The target was the DUF779 domain-containing protein from Zoogloea.

Target sequence: MTARIVATEAACRFIDELAAEFGPLMFLLSGGCCDGSVPNCYKVGEVQPGPTMVLLGDVAGAPFYLGHQEFSYYGSSQLTLDVEPGKGGDFSLDCGKGKAFVTRSRLFNENELSTLPPIPGH

Starting binder sequence: GKARRRLLLKVAKALRQAFLDMLEKMQQGDEKQGYKEFFEKMRQISEDSGVDASEYLRVVDENEGNYPAQMRAFLAYHRMVKREIAQ

The predicted pose of the binder on its target:
């Protein structure tokens, strides 16, 4: 079954590091005014997923949510969570660590599209 | 001192929580009200704590309807608080 969200080994290690410091984590990629296309990392419970959020899957034990508008854009793409040098979002748990989460995308091919898991409520 | 640093840490935490509350509210579909309530929280946090935000709130007030400009002012205030914590 084709995953809608995957993570690089570097991202999985960084998630493990942050979870050791902060406890269970969650991700949200939403196009707010200050967010751009940068995924943000929060503690589970700091942001309650709203009815317009889409759960894409889990990465290293952390649920990854995508905003509804972003899902209409990325629904036919596989997202890859990776890590690059950077400061991260001001309120994201990766902020100020010298490296930051990024999201990359690629379109699914026809075979992958036909085998995608359904998204509840969409 | 220690008391000032503890106050600044509380302010930074409150500002972050206000931002996350706004994010949740906007997912309910009322962006304008979300921003309005958020900047009211920013003002209240500054007033309650005595950590002055006057310069930044003036920019917020002067830029009604220009959410990117208002948010830059808020972020500047939050970064000023964080810099004082580091001192």
């Amino acid at each position: 079954m084709t995953a809608r969200i995957v993570a690089t080994e570097a991202a999985c290690r960084f998630i493990d590091e942050l979870a050791a410091e902060f406890g269970p984590l969650m991700f949200l990629l939403s196009g707010g005014c200050c967010d751009g296309s940068v995924p943000n990392c929060y503690k589970v419970g700091e942001v309650q997923p709203g009815p317009t959020m889409v759960l894409l899957g889990d990465v290293a034990g952390a649920p990854f949510y995508l905003g509804h508008q972003e899902f209409s854009y990325y629904g036919s793409s596989q997202l890859t969570l990776d890590v690059e040098p950077g400061k991260g979002g001001d309120f994201s748990l990766d902020c100020g660590k010298g490296k930051a989460f990024v999201t990359r995308s690629r379109l699914f091919n026809e075979n992958e599209l036909s085998t995608l898991p359904p998204i509840p409520g969409h | 001192g220690k008391a000032r640093r503890r106050l600044l840490l509380k302010v930074a935490k409150a500002l972050r929580q206000a931002f996350l509350d706004m994010l949740e509210k906007m997912q309910q579909g009322d962006e304008k009200q979300g921003y309005k309530e958020f900047f009211e929280k920013m003002r209240q946090i500054s007033e309650d704590s005595g950590v002055d935000a006057s310069e930044y709130l003036r920019v917020v007030d002067e830029n009604e309807g220009n959410y990117p400009a208002q948010m830059r002012a808020f972020l500047a205030y939050h970064r000023m608080v964080k810099r004082e914590i580091a001192q």

Every structure and binding outcome described here was computed rather than measured.

The first trial changed the binder's R to D at position 16, in helix 1. The arginine had formed a salt bridge with target E46, lain against target F91 and hydrogen-bonded to the F91 backbone. Where this replacement was made, predicted affinity fell steeply, and the starting design remained the parent sequence, the one on which the next trial was built. The variant could not be placed reliably on the target, but a short, negative side chain would be expected to repel E46.

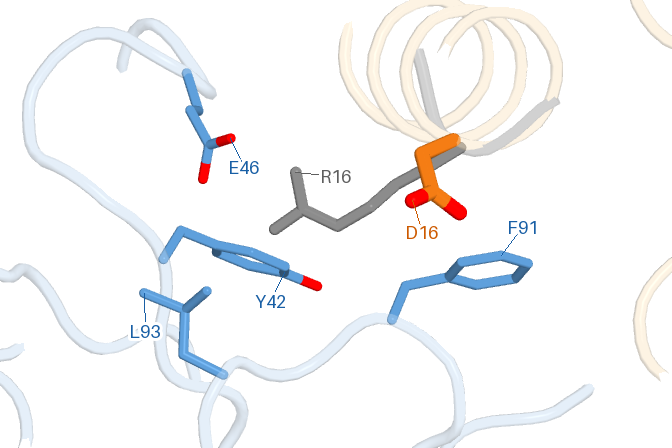
R to D at position 16, overlaid on the parent's pose near target Y42, E46, F91 and L93, with the old side chain gray, the new one orange and target residues blue. Only one of the repeated predictions is pictured each time, with dashes for its possible hydrogen bonds; a bond that most other predictions lack is treated as absent in the text.

The second trial changed E to N at position 24, where helix 1 rested against target Q48. This was predicted to improve binding, and the variant became the parent sequence. N24 hydrogen-bonded to the backbone of target E46 and Q48 and touched V47, although binder M71 lost contact with target C33. Unlike glutamate, asparagine can donate hydrogen bonds, which likely suited the exposed backbone of this target loop.

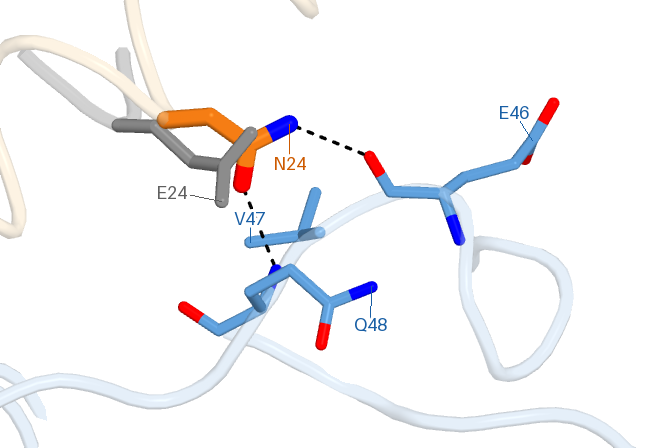
E to N at position 24, beside target E46, V47 and Q48.

The third trial changed R to F at position 16, the partner of target E46 and F91. The predicted effect on binding was strongly unfavorable, and the parent sequence stood. The ring still touched both residues, and binder M26 reached target G32, but the salt bridge and backbone hydrogen bond were gone. Packing alone apparently could not replace them.

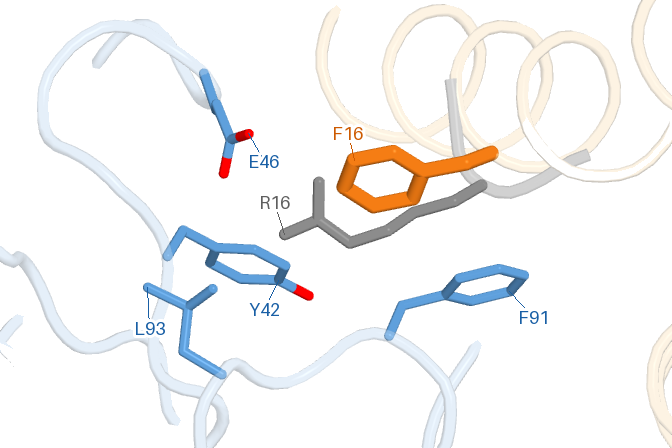
R to F at position 16, beside target Y42, E46, F91 and L93.

The fourth trial paired R to N at position 16 with L to F at position 20, a helix 1 leucine lying against target Y42 and E46. The pair was predicted to underperform the parent sequence by a wide margin and was dropped. No dependable bound structure emerged. Losing the arginine could have been enough, so the effect of F20 remained unknown.

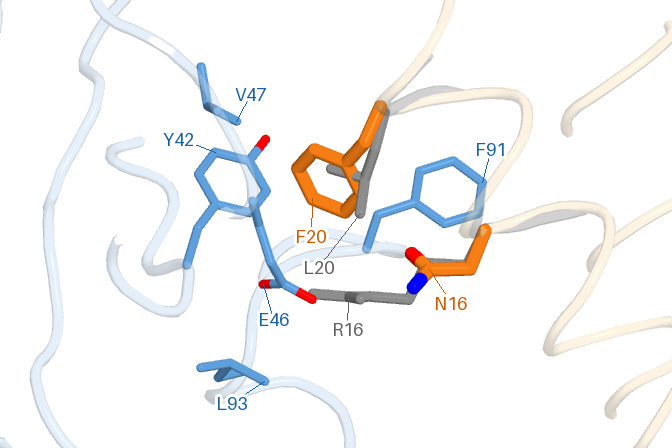
R to N at position 16 and L to F at position 20, overlaid on the parent's pose near target Y42, E46, V47, F91 and L93.

The fifth trial changed Q to A at position 27, in helix 1, and L to T at position 75, in helix 4. Q27 had hydrogen-bonded to target T52 and touched M53, while L75 had leaned on target D90 and F91. With both replacements, the binder ranked above the parent sequence in predicted binding, and it took that role. A27 still touched M53 and bonded to T52 through its backbone, as binder M26 now did too, and binder L23 reached target V47. T75 only grazed D90. A small residue at 27 may have let the helix settle closer, though neither replacement was tested alone.

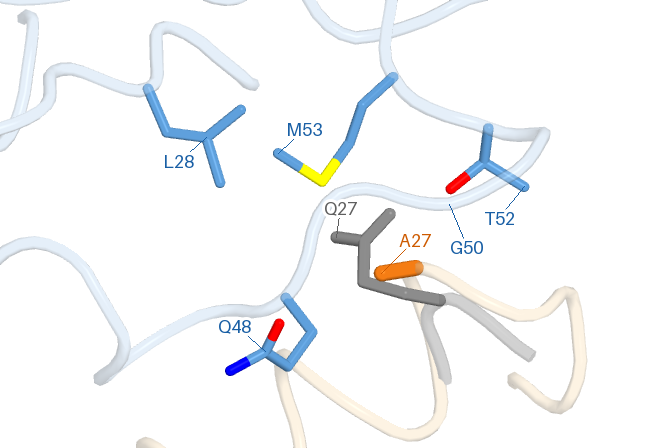
Q to A at position 27, beside target L28, Q48, G50, T52 and M53.

The sixth trial changed N to E at position 24 and A to L at position 27, both residues that had bonded to target backbone. In summary, the prediction was a setback, and neither was kept. E24 merely touched target Q48, and L27 target M53. The hydrogen bonds from binder positions 24, 26 and 27 disappeared, which probably outweighed new contacts from binder L20 to target V47 and binder Q28 to target P49.

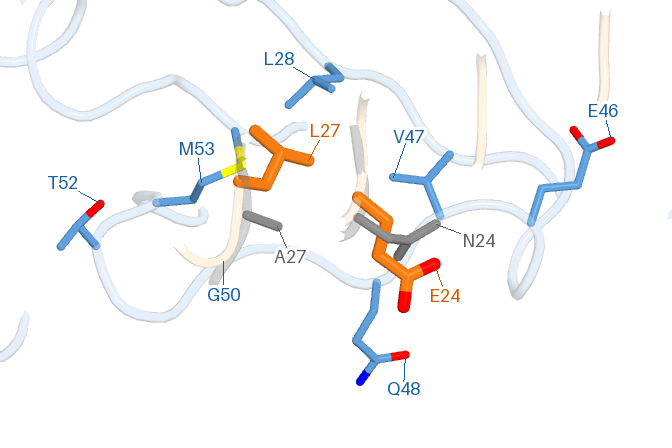
N to E at position 24 and A to L at position 27, near target E46, Q48, T52 and M53.

The seventh trial changed R to L at position 16, F to W at position 19 and Q to F at position 28, all in helix 1. R16 had held target E46 and F91, F19 had touched target C34 and F91, and Q28 had skimmed the target loop from Q48 to T52. Where these replacements were made, predicted affinity dropped sharply, and the parent sequence stayed. The pose was too uncertain to interpret, although the missing arginine was again a plausible cause.

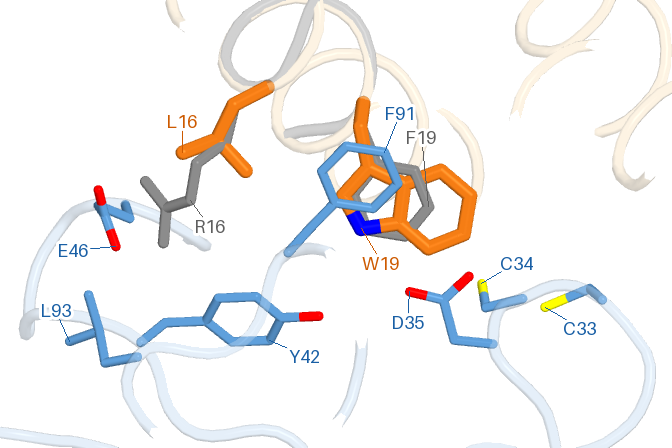
R to L at position 16 and F to W at position 19, overlaid on the parent's pose near target C34, Y42, E46 and F91.

The eighth trial changed M to V at position 26, F to L at position 38 and T to L at position 75. M26, in helix 1, had touched target C33 and bonded through its backbone to T52; F38, in helix 2, had no lasting target contact; T75 had brushed target D90. Together they were predicted to improve binding, and all three entered the parent sequence. V26 kept the backbone bond, L38 made no stable contact, and L75 again lay against target D90 and F91. That restored packing was a plausible reason, but the credit could not be divided.

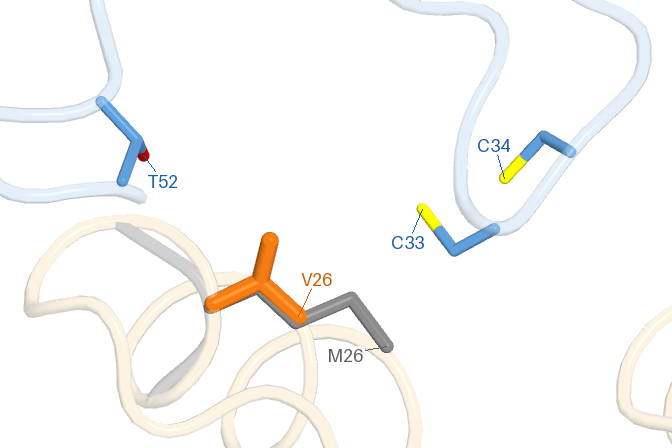
M to V at position 26, beside target C33, C34 and T52.

The ninth trial changed A to N at position 27, next to target T52 and M53, and H to N at position 78, where helix 4 met target F91. The computed effect on binding was unfavorable, so the pair was set aside. Both positions kept their contacts. N27 added a hydrogen bond to the backbone of target Q48, binder K82 added one to that of target D90, and binder L23 touched target L28. These contacts did not explain the decline.

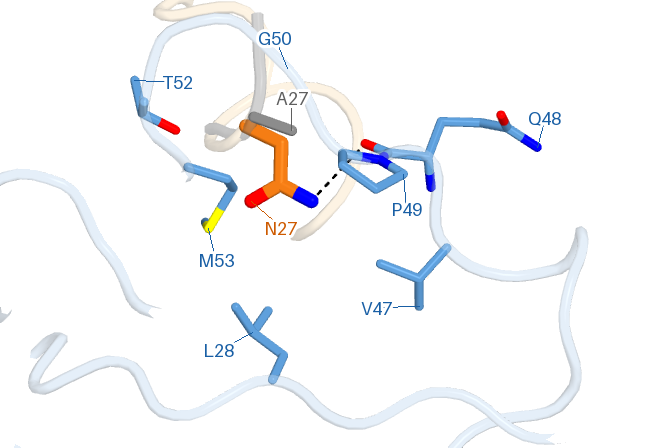
A to N at position 27, near target Q48, T52 and M53.

The tenth trial isolated H to N at position 78, the neighbor of target F91. It was predicted to roughly match the parent sequence, which was retained. N78 still touched F91, and binder K82 again bonded to the backbone of target D90. This tolerance pointed to N27 as the likelier liability in the previous trial.

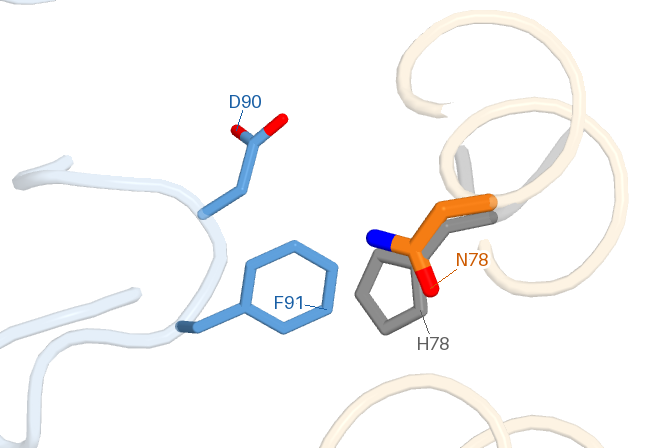
H to N at position 78, beside target D90 and F91.

The eleventh trial combined H to N at position 78 with V to I at position 26, whose backbone bonded to target T52, and D to E at position 61, a helix 3 residue without steady target contact. With these, the binder ranked alongside the parent sequence in modelled binding, and none was carried forward. N78 behaved as before, E61 stayed unengaged, and I26 kept the bond, as might be expected of a similar branched side chain.

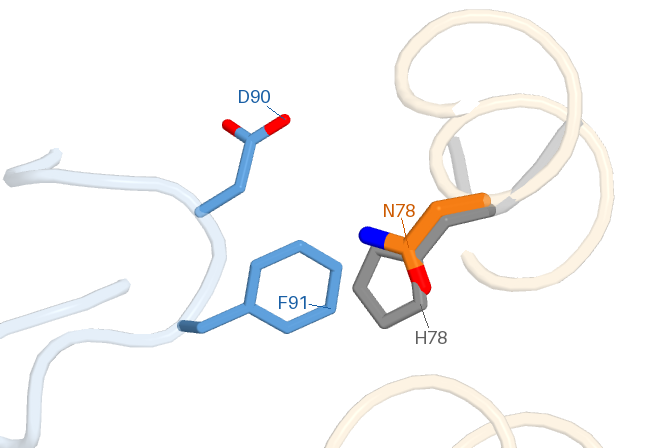
H to N at position 78 in the combined variant, beside target D90 and F91.

The twelfth trial changed F to Y at position 74, another helix 4 contact of target F91. The prediction amounted to a neutral change, and F74 stayed. Tyrosine met F91 as well, suggesting that the ring did the work and the hydroxyl added little.

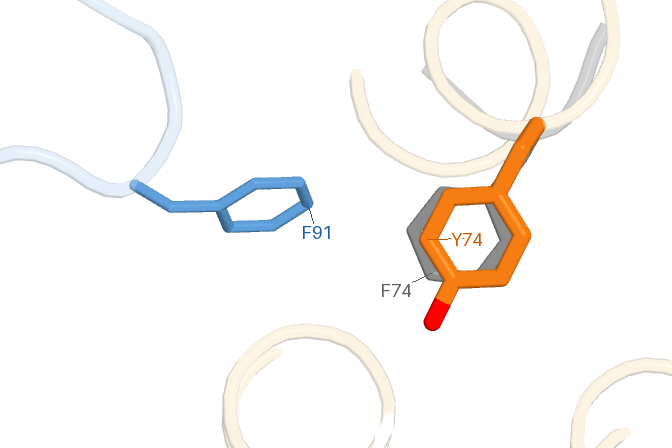
F to Y at position 74, beside target F91.

The thirteenth trial changed G to Y at position 29, a loop residue in faint contact with target T52. Where this replacement was made, predicted affinity was preserved, and the parent sequence stood. Y29 spread over target P51, T52 and H68, while binder A27 lost touch with target M53. The gain and loss may have cancelled.

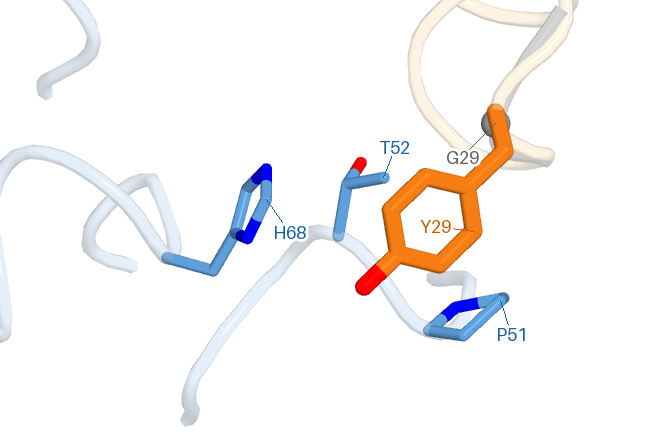
G to Y at position 29, beside target P51, T52 and H68.

The fourteenth trial changed F to Y at position 19, A to Q at position 27 and H to N at position 78. The old residues had contacted target C34 and F91, T52 and M53, and F91, respectively. The set was predicted to impair binding and was not kept. Y19 held F91 but lost C34. Q27 bonded to T52 through its side chain but gave up the backbone-to-backbone bond, and binder V26 lost its bond to T52. Since N78 alone had been neutral, suspicion fell on Y19, Q27 or both.

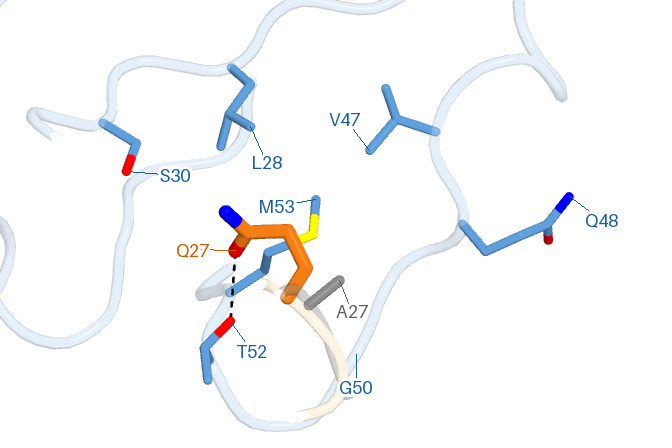
A to Q at position 27, near target V47, Q48, T52 and M53.

The fifteenth trial changed L to R at position 20, which had rested on target Y42 and E46, and L to E at position 75, which had rested on target D90 and F91. For binding to the target, the prediction was strongly unfavorable, and both leucines stayed. R20 gained a salt bridge with E46 but left Y42, while E75 lost its packing and brought a negative charge near D90. Repulsion and lost nonpolar contact likely outweighed the new ion pair.

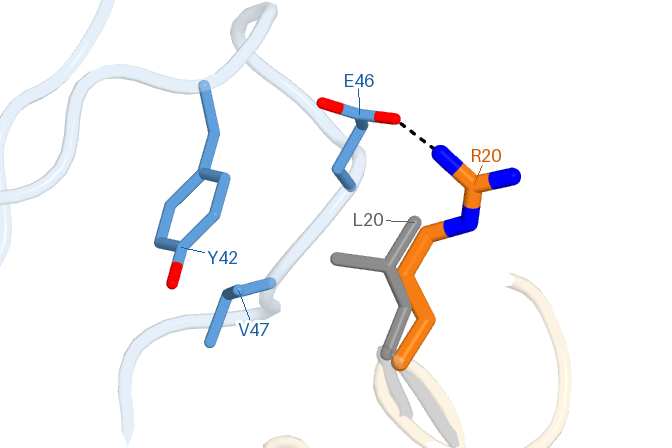
L to R at position 20, beside target Y42, E46 and V47.

The sixteenth trial changed R to Y at position 16, the salt-bridge partner of target E46, and V to E at position 26, beside target T52. The pair was predicted to fall far short of the parent sequence and was discarded. Y16 hydrogen-bonded to E46 and touched target F91, and E26 kept its backbone bond. Binder F19 shifted from target C34 to Y42, and binder Y35 left target C33. A neutral hydrogen bond seemed a poor substitute for arginine's interactions, although E26 may have contributed.

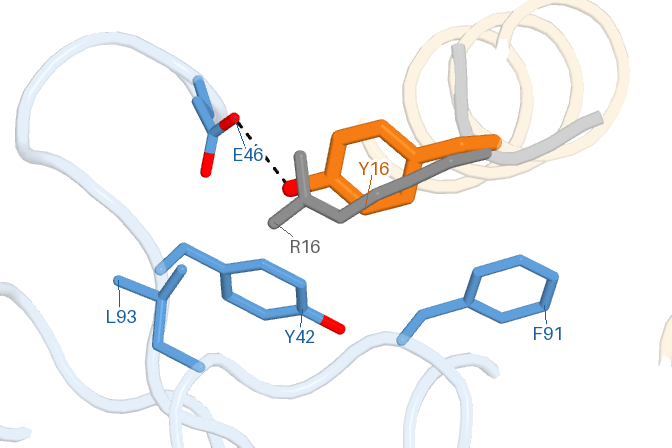
R to Y at position 16, beside target Y42, E46, F91 and L93.

The seventeenth trial changed L to Y at position 23, where helix 1 nestled against target Y42 and V47. With it, the binder ranked far below the parent sequence in predicted binding, so L23 stayed. Y23 traded Y42 for target L28, and binder V26 and A27 lost their hydrogen bonds to target T52. The larger ring probably propped that end of the helix away from the target.

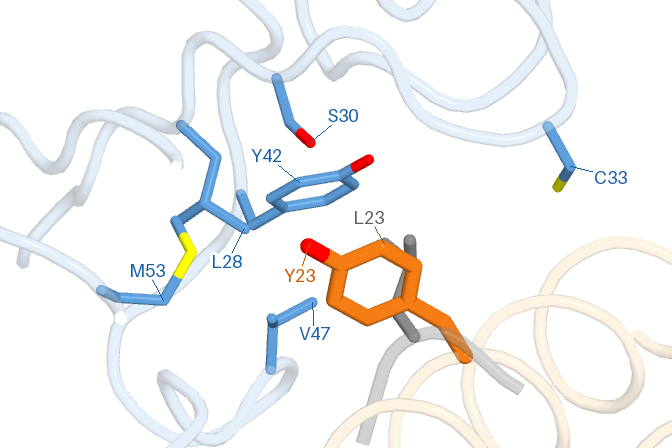
L to Y at position 23, near target L28, Y42, V47 and M53.

The eighteenth trial changed A to Q at position 27, G to A at position 34 and H to N at position 78. A27 had engaged target T52 and M53, and H78 target F91, while G34, in helix 2, had no regular partner on the target. Overall, this was a predicted setback, and the parent sequence stood. Q27 only skimmed the target loop, binder V26 lost its bond to T52, and binder L23 left target V47. A34 stayed unengaged and N78 kept F91, so bulk at position 27 was again the likeliest cause.

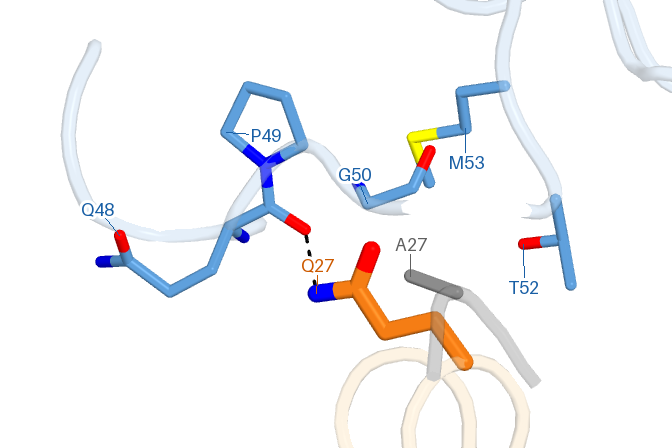
A to Q at position 27, beside target Q48, P49, G50, T52 and M53.

The nineteenth trial changed the binder's S to Q at position 46, a helix 2 site with no persistent target contact. Where this replacement was made, predicted affinity held about level, and the serine was retained. Glutamine found no partner on the target either, which probably explained the indifference.

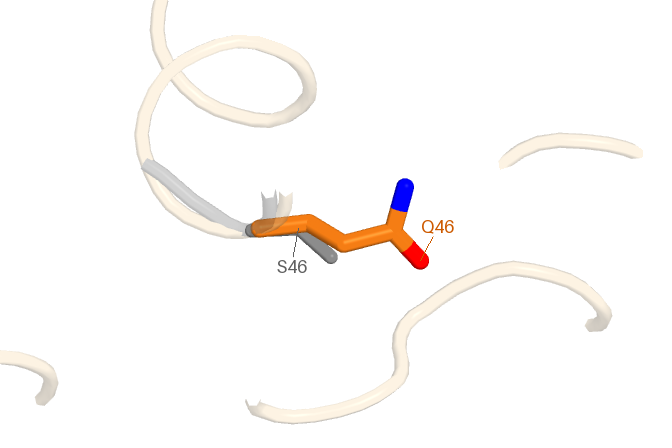
S to Q at position 46, with no target residue near enough to be drawn.

The best design overall came from the eighth trial and was predicted to bind far better than the start, with a confidently modelled interface. It carried E to N at position 24, M to V at position 26, Q to A at position 27 and F to L at position 38.

Final binder sequence: GKARRRLLLKVAKALRQAFLDMLNKVAQGDEKQGYKELFEKMRQISEDSGVDASEYLRVVDENEGNYPAQMRAFLAYHRMVKREIAQ

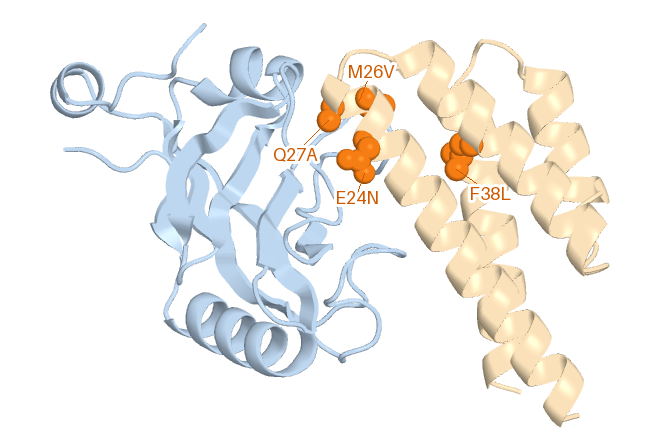
The final complex, with the target pale blue, the binder pale orange and side chains that differ from the start shown as orange spheres.

Against this target, the predictions most consistently favored arginine at binder position 16, bridging target E46 and the F91 backbone; every variant without it fared far worse. They also favored nonpolar packing, with binder F19, F74 and L75 around target F91, and binder L20 and L23 on target Y42. Binder R79 paired with target D90, and binder M22, Y35 and M71 touched target C33, though these positions were never varied. Along the target loop from E46 to T52, the preference was for hydrogen bonds involving backbone, supplied by asparagine at binder position 24 and apparently helped by a residue as small as alanine at 27, with valine or isoleucine at 26.

The binder tolerated asparagine at 78, tyrosine at 74 or 29 and glutamine at 46, without predicted gain. The predictions argued against a bulky ring at 23 and, from combined replacements only, against larger residues at 27 and against exchanging the leucines at 20 and 75 for charged residues, particularly an acid beside target D90.